# Shaping a minibinder for Ribonuclease 3

The target is the RNase III domain of Ribonuclease 3 from Symbiobacterium thermophilum.

Target sequence: RAWCAEALGYEFRDESLLLEALTHTTYANEHPRARANERLEFLGDSVLGMVIAAHLYERYPDLPEGELTKIRAAVVCEPSLAERARVLGIGRHMRFGRGEAVSGRDRDSTLSDAFEAVVGALYLDGG

Starting binder sequence: MEEIYERNERRLERLWREHAREGPYVIIALLIGYMALERLGREALERAESEEELEAFFDELMDFAESLVEFAMRLQRARRAAQ

Predicted complex (target, then binder):
Amino acid sequence: RAWCAEALGYEFRDESLLLEALTHTTYANEHPRARANERLEFLGDSVLGMVIAAHLYERYPDLPEGELTKIRAAVVCEPSLAERARVLGIGRHMRFGRGEAVSGRDRDSTLSDAFEAVVGALYLDGG
Amino acid sequence: MEEIYERNERRLERLWREHAREGPYVIIALLIGYMALERLGREALERAESEEELEAFFDELMDFAESLVEFAMRLQRARRAAQ
């Protein structure tokens, strides 16, 4: 989609991955062929964690694990994920079920999940 | 002090424009850089007692972001080599 190229600087080869990432479980419950973003969120969480953890490990070889964990948690947390999702406009492009469409676009948990799902989609599509 | 934040935000924008096309790992690294700027940079604005302290903090933050992008470029190259 045109929004994705502008916002992320990336053109998806398989646009169905992006569509899945933007699909809230309430929409999938109402549309039998749609997949909710929960599996992509699971993958995206691990991808983010790997990238930042591996870099922290390499960059700060003398810091104890507890300090590395604090840095990762300070940077990669629900408020930061949600804020980044808002800047990108993710909420406006998500699909919601009828009961969720009004309020869900701005909920931190919803936006952070979608952000992680988009990361998972980027990982799978990119190569 | 707000101007120092904005100057470093523009540094990160330039890094994005230069490198985002290299692939998904690099885009992910740049997104982490923005999250770090937004979380740690805002906290530093509230805590810093001088512009020099703030500038030193942002220099370290941008060095972290640049090294993260370099790390991601290595990951991206390794992924392509495995294909």

Every structure here is computed, and every verdict on binding is a prediction from a modelled interface, not a measurement.

## Design 1

Is changing the binder's Tyr34 to Trp, Ala36 to Gly and Asp63 to Tyr an upgrade or a downgrade for predicted binding?

A downgrade, so the starting design remains the parent. In helix 2, Trp34 rests on the target's Arg84 as tyrosine did, but Gly36, lacking a methyl group, nearly loses the target's Val75. In helix 3, Tyr63 gives up a salt bridge to the target's Arg59 for simple packing. Either loss could matter.

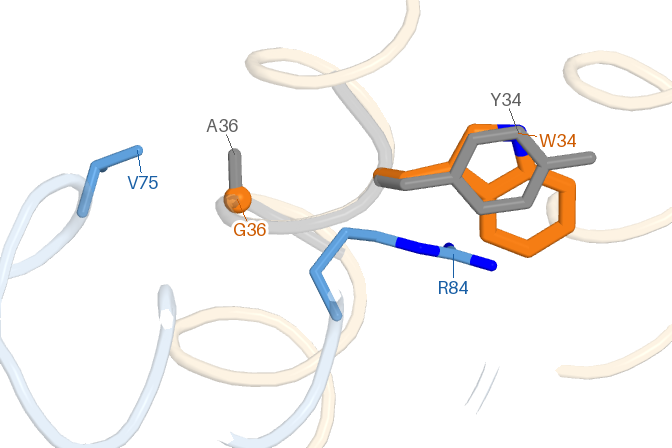
Tyr34 to Trp and Ala36 to Gly beside the target's Val75 and Arg84, with old side chains gray, new ones orange and target residues blue. Each close-up shows one of several predicted models, with close polar atoms joined by dashes; the description keeps to bonds found in a majority of the models.

## Design 2

True or false: Leu31 to Gln, Ile32 to Met and Phe64 to Trp change predicted binding very little.

False; it improves, and this design becomes the parent. In helix 2, Gln31 hydrogen-bonds to the target's Arg84 while staying against Phe115, and Met32 extends its reach to the target's Val76. The larger Trp64 in helix 3 trades the target's Leu56 for Ile52 and Val75. All three are plausible contributors.

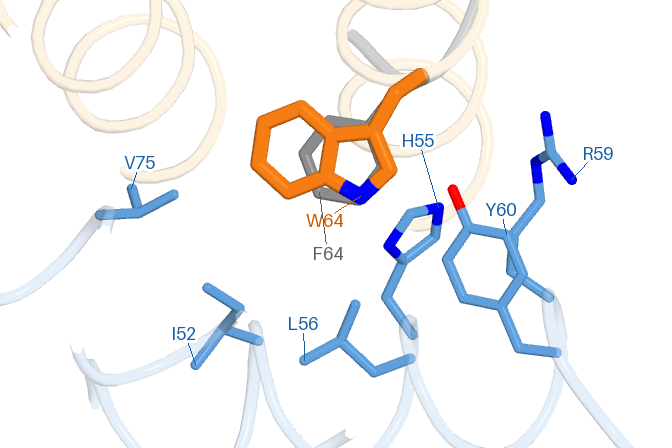
Phe64 to Trp among the target's Ile52, His55, Tyr60 and Val75.

## Design 3

With Met32 to Ala, Glu38 to Leu and Leu75 to Lys, is the design predicted to bind about as well as the parent?

No, far worse. Methionine touched the target's Leu48, Val51, Ile52 and Val76, whereas alanine reaches only Ile52. Leu38 in helix 2 forfeits a salt bridge to the target's Arg84, and charged Lys75 in helix 3 leaves the target's Met50. Lost hydrophobic packing is a likely cost.

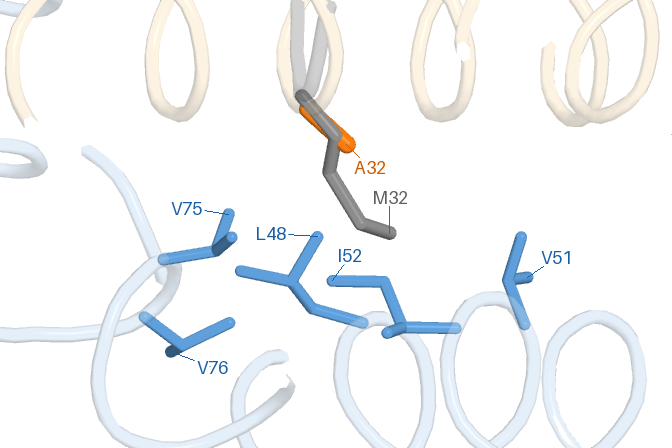
Met32 to Ala facing the target's Leu48, Val51, Ile52 and Val76.

## Design 4

Do Met32 to Asn, Glu38 to Leu and Arg74 to Leu make a predicted upgrade or downgrade?

A large downgrade, with no reliable placement on the target, so the new contacts are unknown. Asparagine would bring a polar amide to a hydrophobic patch, and the leucines cannot keep the salt bridges to the target's Arg84 and Glu58.

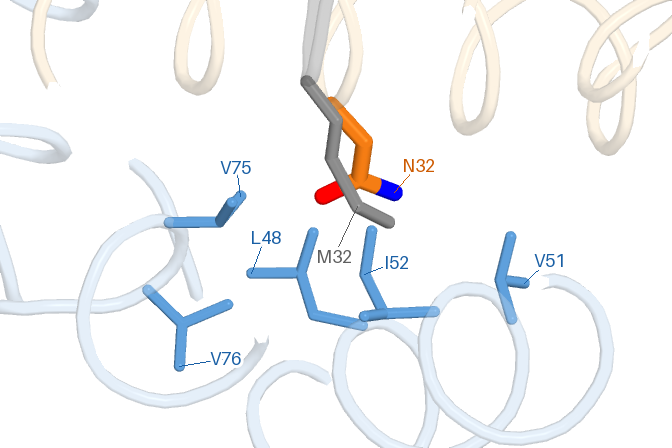
Met32 to Asn with the target's Leu48, Val51 and Ile52.

## Design 5

True or false: Pro24 to Arg, Ile27 to Val and Arg79 to His barely alter predicted binding.

False; it deteriorates. Early in helix 2, Arg24 leaves the target's Tyr10 but hydrogen-bonds to the backbone of Tyr123 and Gly127, while Val27 adds the target's Leu8. Late in helix 3, His79 loses arginine's hydrogen bond to the target's Tyr123 backbone and finds no lasting partner, which may outweigh the gains.

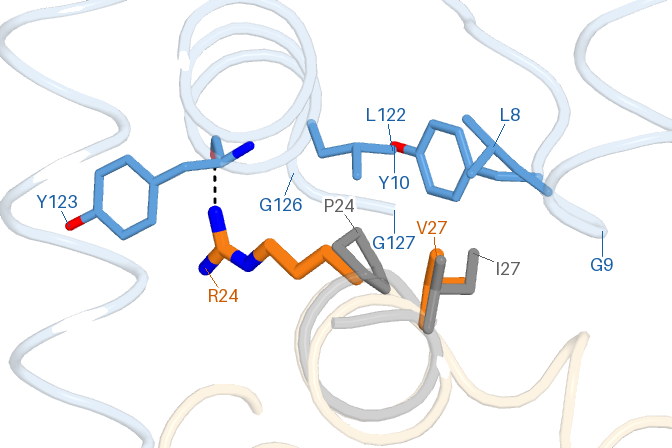
Pro24 to Arg and Ile27 to Val near the target's Leu8, Tyr10 and Tyr123.

## Design 6

Suppose Trp16 to Val, Gln31 to Tyr and Gln83 to Leu leave predicted binding about equal to the parent's. Is that true?

No, it is much weaker. In helix 1, valine seems too short to replace tryptophan against the target's Leu8 and Gly9. Tyr31 reaches the target's Leu88 and the Leu8 backbone but drops the hydrogen bond to Arg84. The binder's terminal residue 83 only grazes the target in either form.

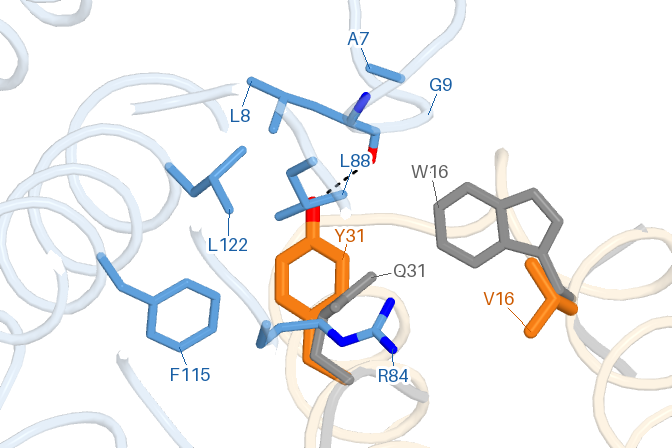
Gln31 to Tyr and Trp16 to Val around the target's Leu8, Arg84 and Phe115.

## Design 7

In helix 3, are Glu60 to Leu, Ser67 to Arg and Arg79 to Glu an upgrade or a downgrade for modelled binding?

A steep downgrade, and the modelled arrangement is uncertain. Glu60 had no stable partner, but Ser67 hydrogen-bonded to the target's His55 and Arg59, where an arginine could be crowded and repelled. Glu79 cannot donate arginine's hydrogen bond to the target backbone.

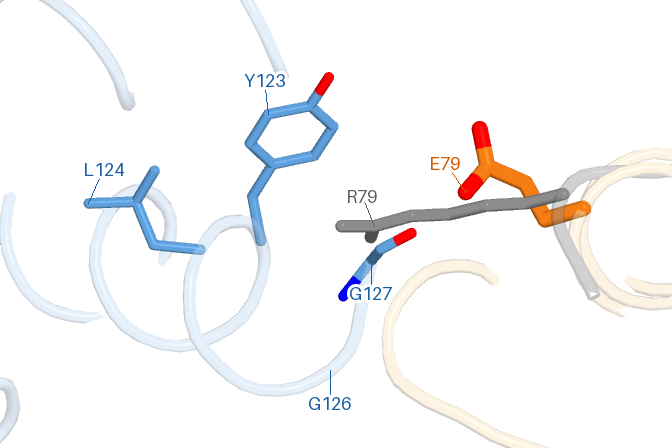
Arg79 to Glu near the target's Tyr123, Gly126 and Gly127.

## Design 8

True or false: Leu68 to Phe and Gln83 to Glu have little effect on predicted binding.

False; it declines. Phe68 in helix 3 keeps the target's His55 and adds Val51 and Ile52, while Glu83 remains peripheral. Elsewhere, the binder's Tyr25 loses the target's Met50, and Trp64 loses the target's Val75. The bulky ring may unsettle the surrounding fit.

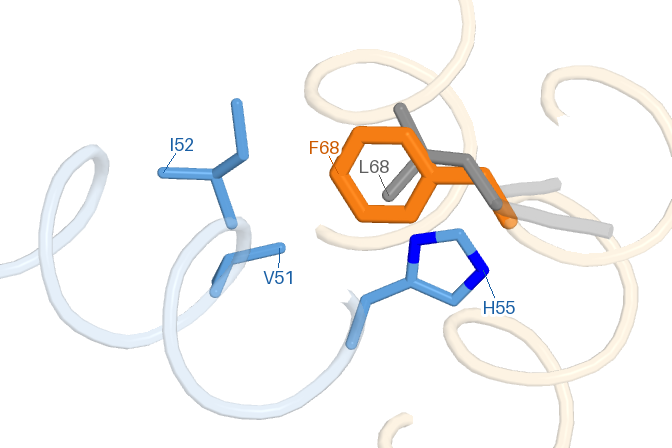
Leu68 to Phe against the target's Val51, Ile52 and His55.

## Design 9

Is a design with Trp16 to His, Tyr25 to Trp and Ala36 to Leu expected to bind about as well as the parent?

No, far worse. In helix 2, Trp25 adds the target's Val47 and Leu36 keeps Val75. However, His16 only brushes the target's Leu8, and the binder's Trp64 loses the target's Ile52, Tyr60 and Val75. Extra bulk in helix 2 may displace helix 3.

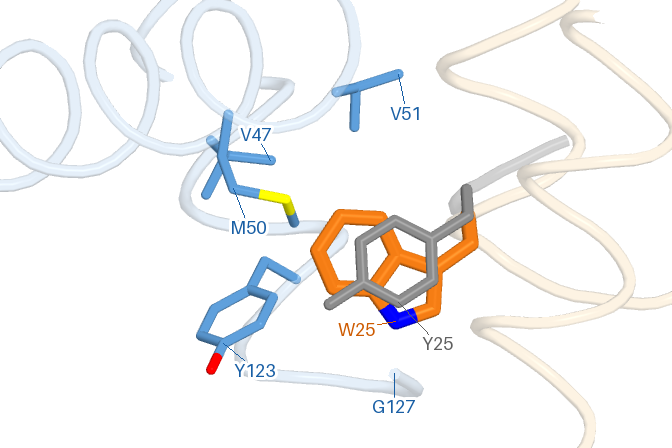
Tyr25 to Trp beside the target's Val47, Met50, Val51 and Tyr123.

## Design 10

Are Gln31 to Met, Glu38 to Ile and Leu40 to Met a predicted upgrade or downgrade?

A large downgrade. Met31 stays on the target's Phe115 and Met40 settles against Ala74, but neither Met31 nor Ile38 keeps a polar link to the target's Arg84. This face of helix 2 may need at least one polar partner for that arginine.

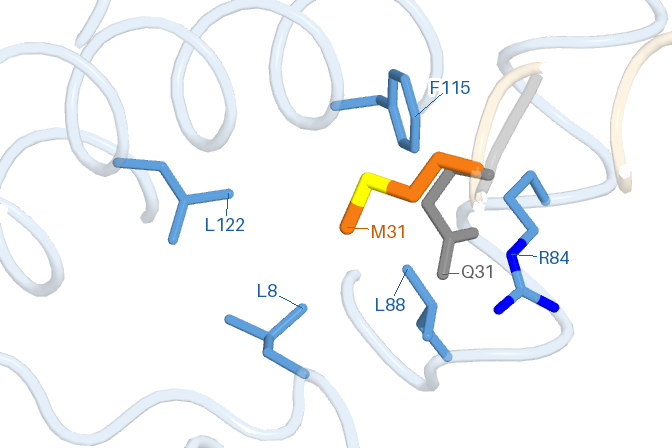
Gln31 to Met near the target's Arg84 and Phe115.

## Design 11

True or false: Ser67 to Leu and Arg79 to Glu leave predicted binding almost unchanged.

False; it falls sharply. Leu67 has no hydroxyl for the target's His55 and Arg59, and Glu79 scarcely reaches the target's Tyr123. Helix 3 thus loses hydrogen bonds at two sites, probably explaining the drop.

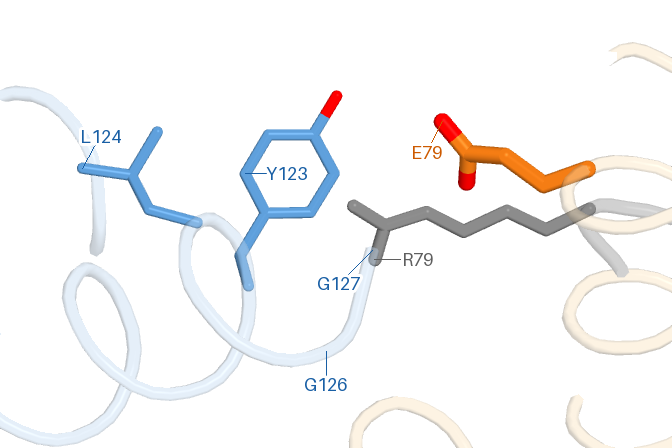
Arg79 to Glu alongside the target's Tyr123 and Gly127.

## Design 12

After Pro24 to Thr and Met32 to Ile, do the design and the parent bind about equally in the prediction?

No, the design binds better and becomes the parent. Thr24 keeps proline's packing on the target's Tyr10, Leu122 and Gly126 and adds a backbone hydrogen bond to Gly127, perhaps because its amide NH is free. Ile32, the starting residue, gives up the target's Val76 but still covers Leu48, Val51 and Ile52. Either substitution could be responsible.

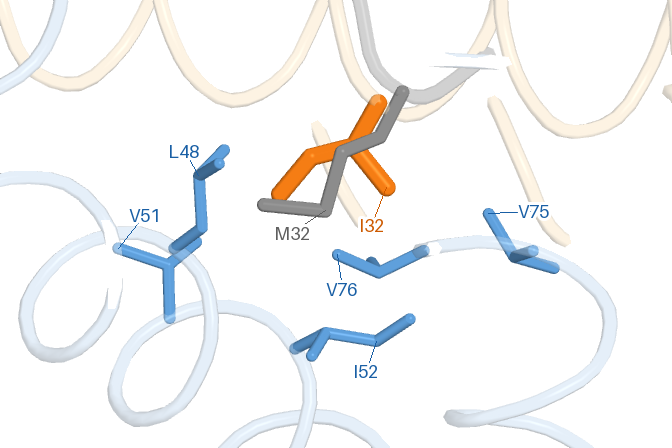
Met32 to Ile among the target's Leu48, Val51, Ile52 and Val76.

## Design 13

For predicted binding, are Trp16 to Gln, Leu68 to Gln and Arg79 to Asn an upgrade or a downgrade?

A downgrade. Gln68 gains hydrogen bonding to the target's His55, but Gln16 makes only glancing contact with Leu8. The shorter Asn79 bonds to the target's Gly127 backbone instead of Tyr123, and the binder's Thr24 loses its own bond to Gly127. The new polar contacts apparently fail to compensate.

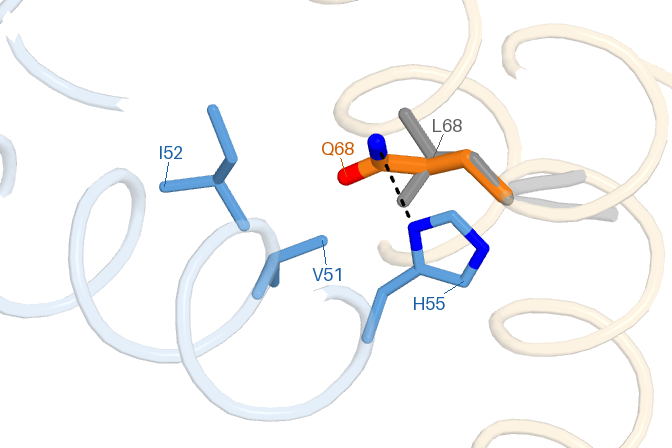
Leu68 to Gln next to the target's His55.

## Design 14

True or false: Tyr25 to Leu, Glu38 to Asp and Phe71 to Val make little difference to predicted binding.

False; it improves, giving a new parent. Leu25 leaves the target's Met50 and Val51 but keeps Tyr123. Asp38 loses the salt bridge to the target's Arg84 and stays near the like-charged Glu83. Val71 in helix 3 retains the target's Ala54 and His55 but not Glu58.

These losses do not explain the gain. Smaller side chains may let helix 3 seat better, since the binder's Trp64 now hydrogen-bonds to the target's His55 and Tyr60, and Leu75 meets the target's Met50.

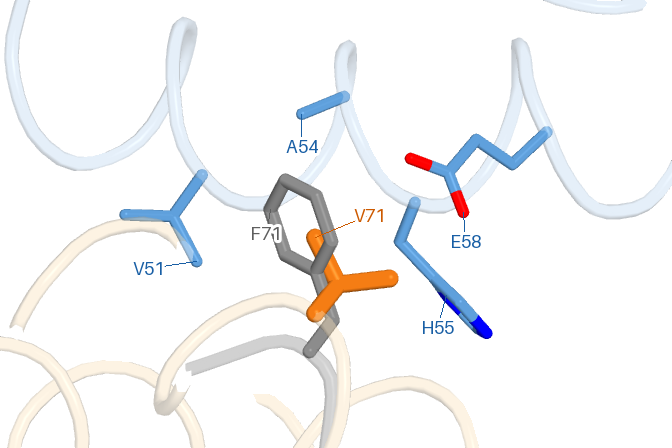
Phe71 to Val beside the target's Ala54, His55 and Glu58.

## Design 15

Would Met35 to Trp, Ser67 to Trp and Arg80 to Thr keep predicted binding near the parent's?

No, it is far worse, and no dependable bound structure emerges. In helix 2, flexible Met35 fitted among the target's Val75, Val76, Ser80, Leu81 and Arg84. A rigid tryptophan may not fit there or in Ser67's place. The binder's Arg80 hardly touched the target.

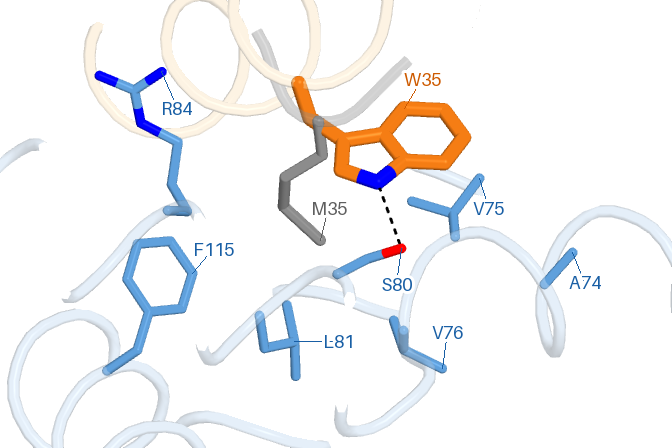
Met35 to Trp with the target's Val75, Leu81 and Arg84.

## Design 16

Do Ile27 to Phe, Leu68 to Pro and Gln76 to Tyr amount to a predicted upgrade or downgrade?

A severe downgrade, with the binder's position left in doubt. Proline could distort helix 3 where Leu68 met the target's His55. The other substitutions put large rings where Ile27 touched the target's Tyr10 and Gln76 bonded to the Gly127 backbone.

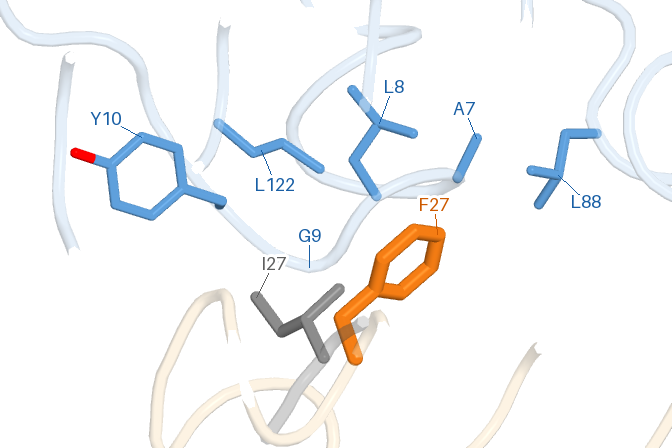
Ile27 to Phe near the target's Leu8, Tyr10 and Leu122.

## Design 17

True or false: Leu25 to Ile, Ala29 to Pro and Leu68 to Asn hardly affect predicted binding.

False; it drops steeply, and the complex cannot be modelled with confidence. Ala29 only skimmed the target's Val51, but proline there may kink helix 2. Ile25 and Asn68 could also disturb packing on the target's Tyr123 and His55.

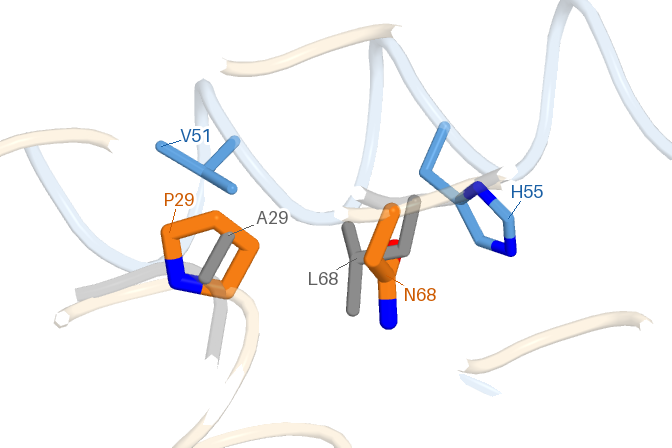
Leu68 to Asn and Ala29 to Pro near the target's Val51 and His55.

## Design 18

With Met35 to Phe and Arg79 to Val, is binding expected to match the parent's?

No, it is far weaker. Phe35 keeps methionine's partners and adds the target's Phe115, yet the binder's Ile28 and Leu40 lose the target's Leu122 and Val75. Val79 cannot hydrogen-bond to the target's Tyr123 backbone. Crowding, the missing bond or both may be responsible.

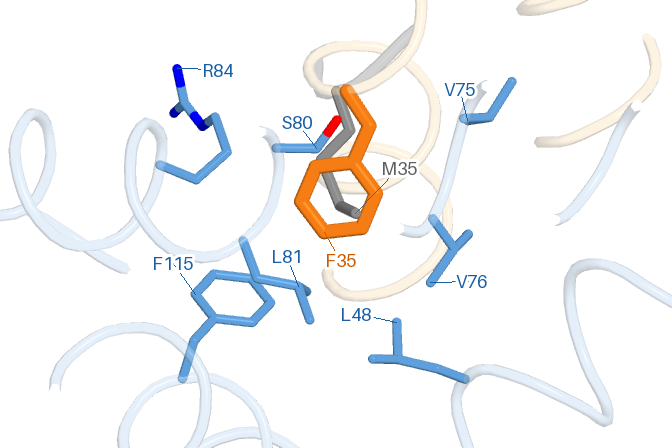
Met35 to Phe among the target's Val75, Leu81, Arg84 and Phe115.

## What the predictions favor

Design 14 is the best overall, with a confidently modelled interface and far better predicted binding than the start. It carries Pro24 to Thr, Tyr25 to Leu, Leu31 to Gln, Glu38 to Asp, Phe64 to Trp and Phe71 to Val.

Final binder sequence: MEEIYERNERRLERLWREHAREGTLVIIALQIGYMALDRLGREALERAESEEELEAFFDELMDWAESLVEVAMRLQRARRAAQ

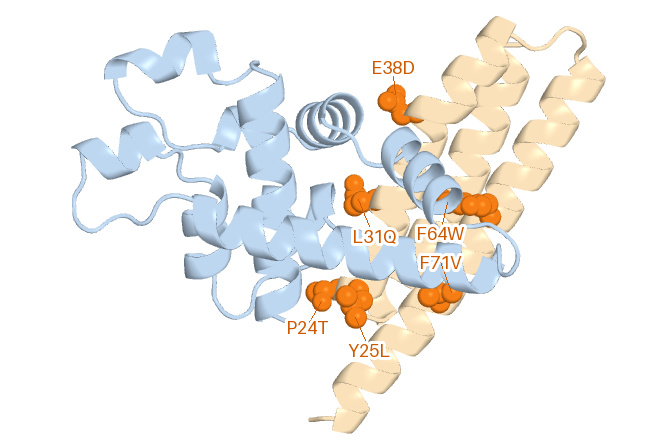
The final complex, with the target pale blue, the binder pale orange and side chains that differ from the start as orange spheres.

Because substitutions came in groups, each position's preference is an inference. The predictions favor a hydrophobic core on helix 2: Ile28 on the target's Val119 and Leu122, Ile32 or Met32 on Leu48, Val51 and Ile52, and flexible Met35 between Val75 and Leu81. Binder Trp16 covers the target's Leu8, while Trp64 and Leu68 lie against His55. Modest side chains appear to suit binder positions 25 and 71.

Around that core, the predictions favor binder Gln31 for the target's Arg84, Ser67 for His55 and Arg59, and Thr24 and Arg79 for the backbone from Leu122 to Gly127. Binder position 38 does best when acidic, even without its salt bridge.

They disfavor mid-helix prolines, small or polar residues at binder position 32, aromatic rings at 35, hydrophobic residues at 38, and every tested replacement of Trp16, Ser67, Leu68 and Arg79.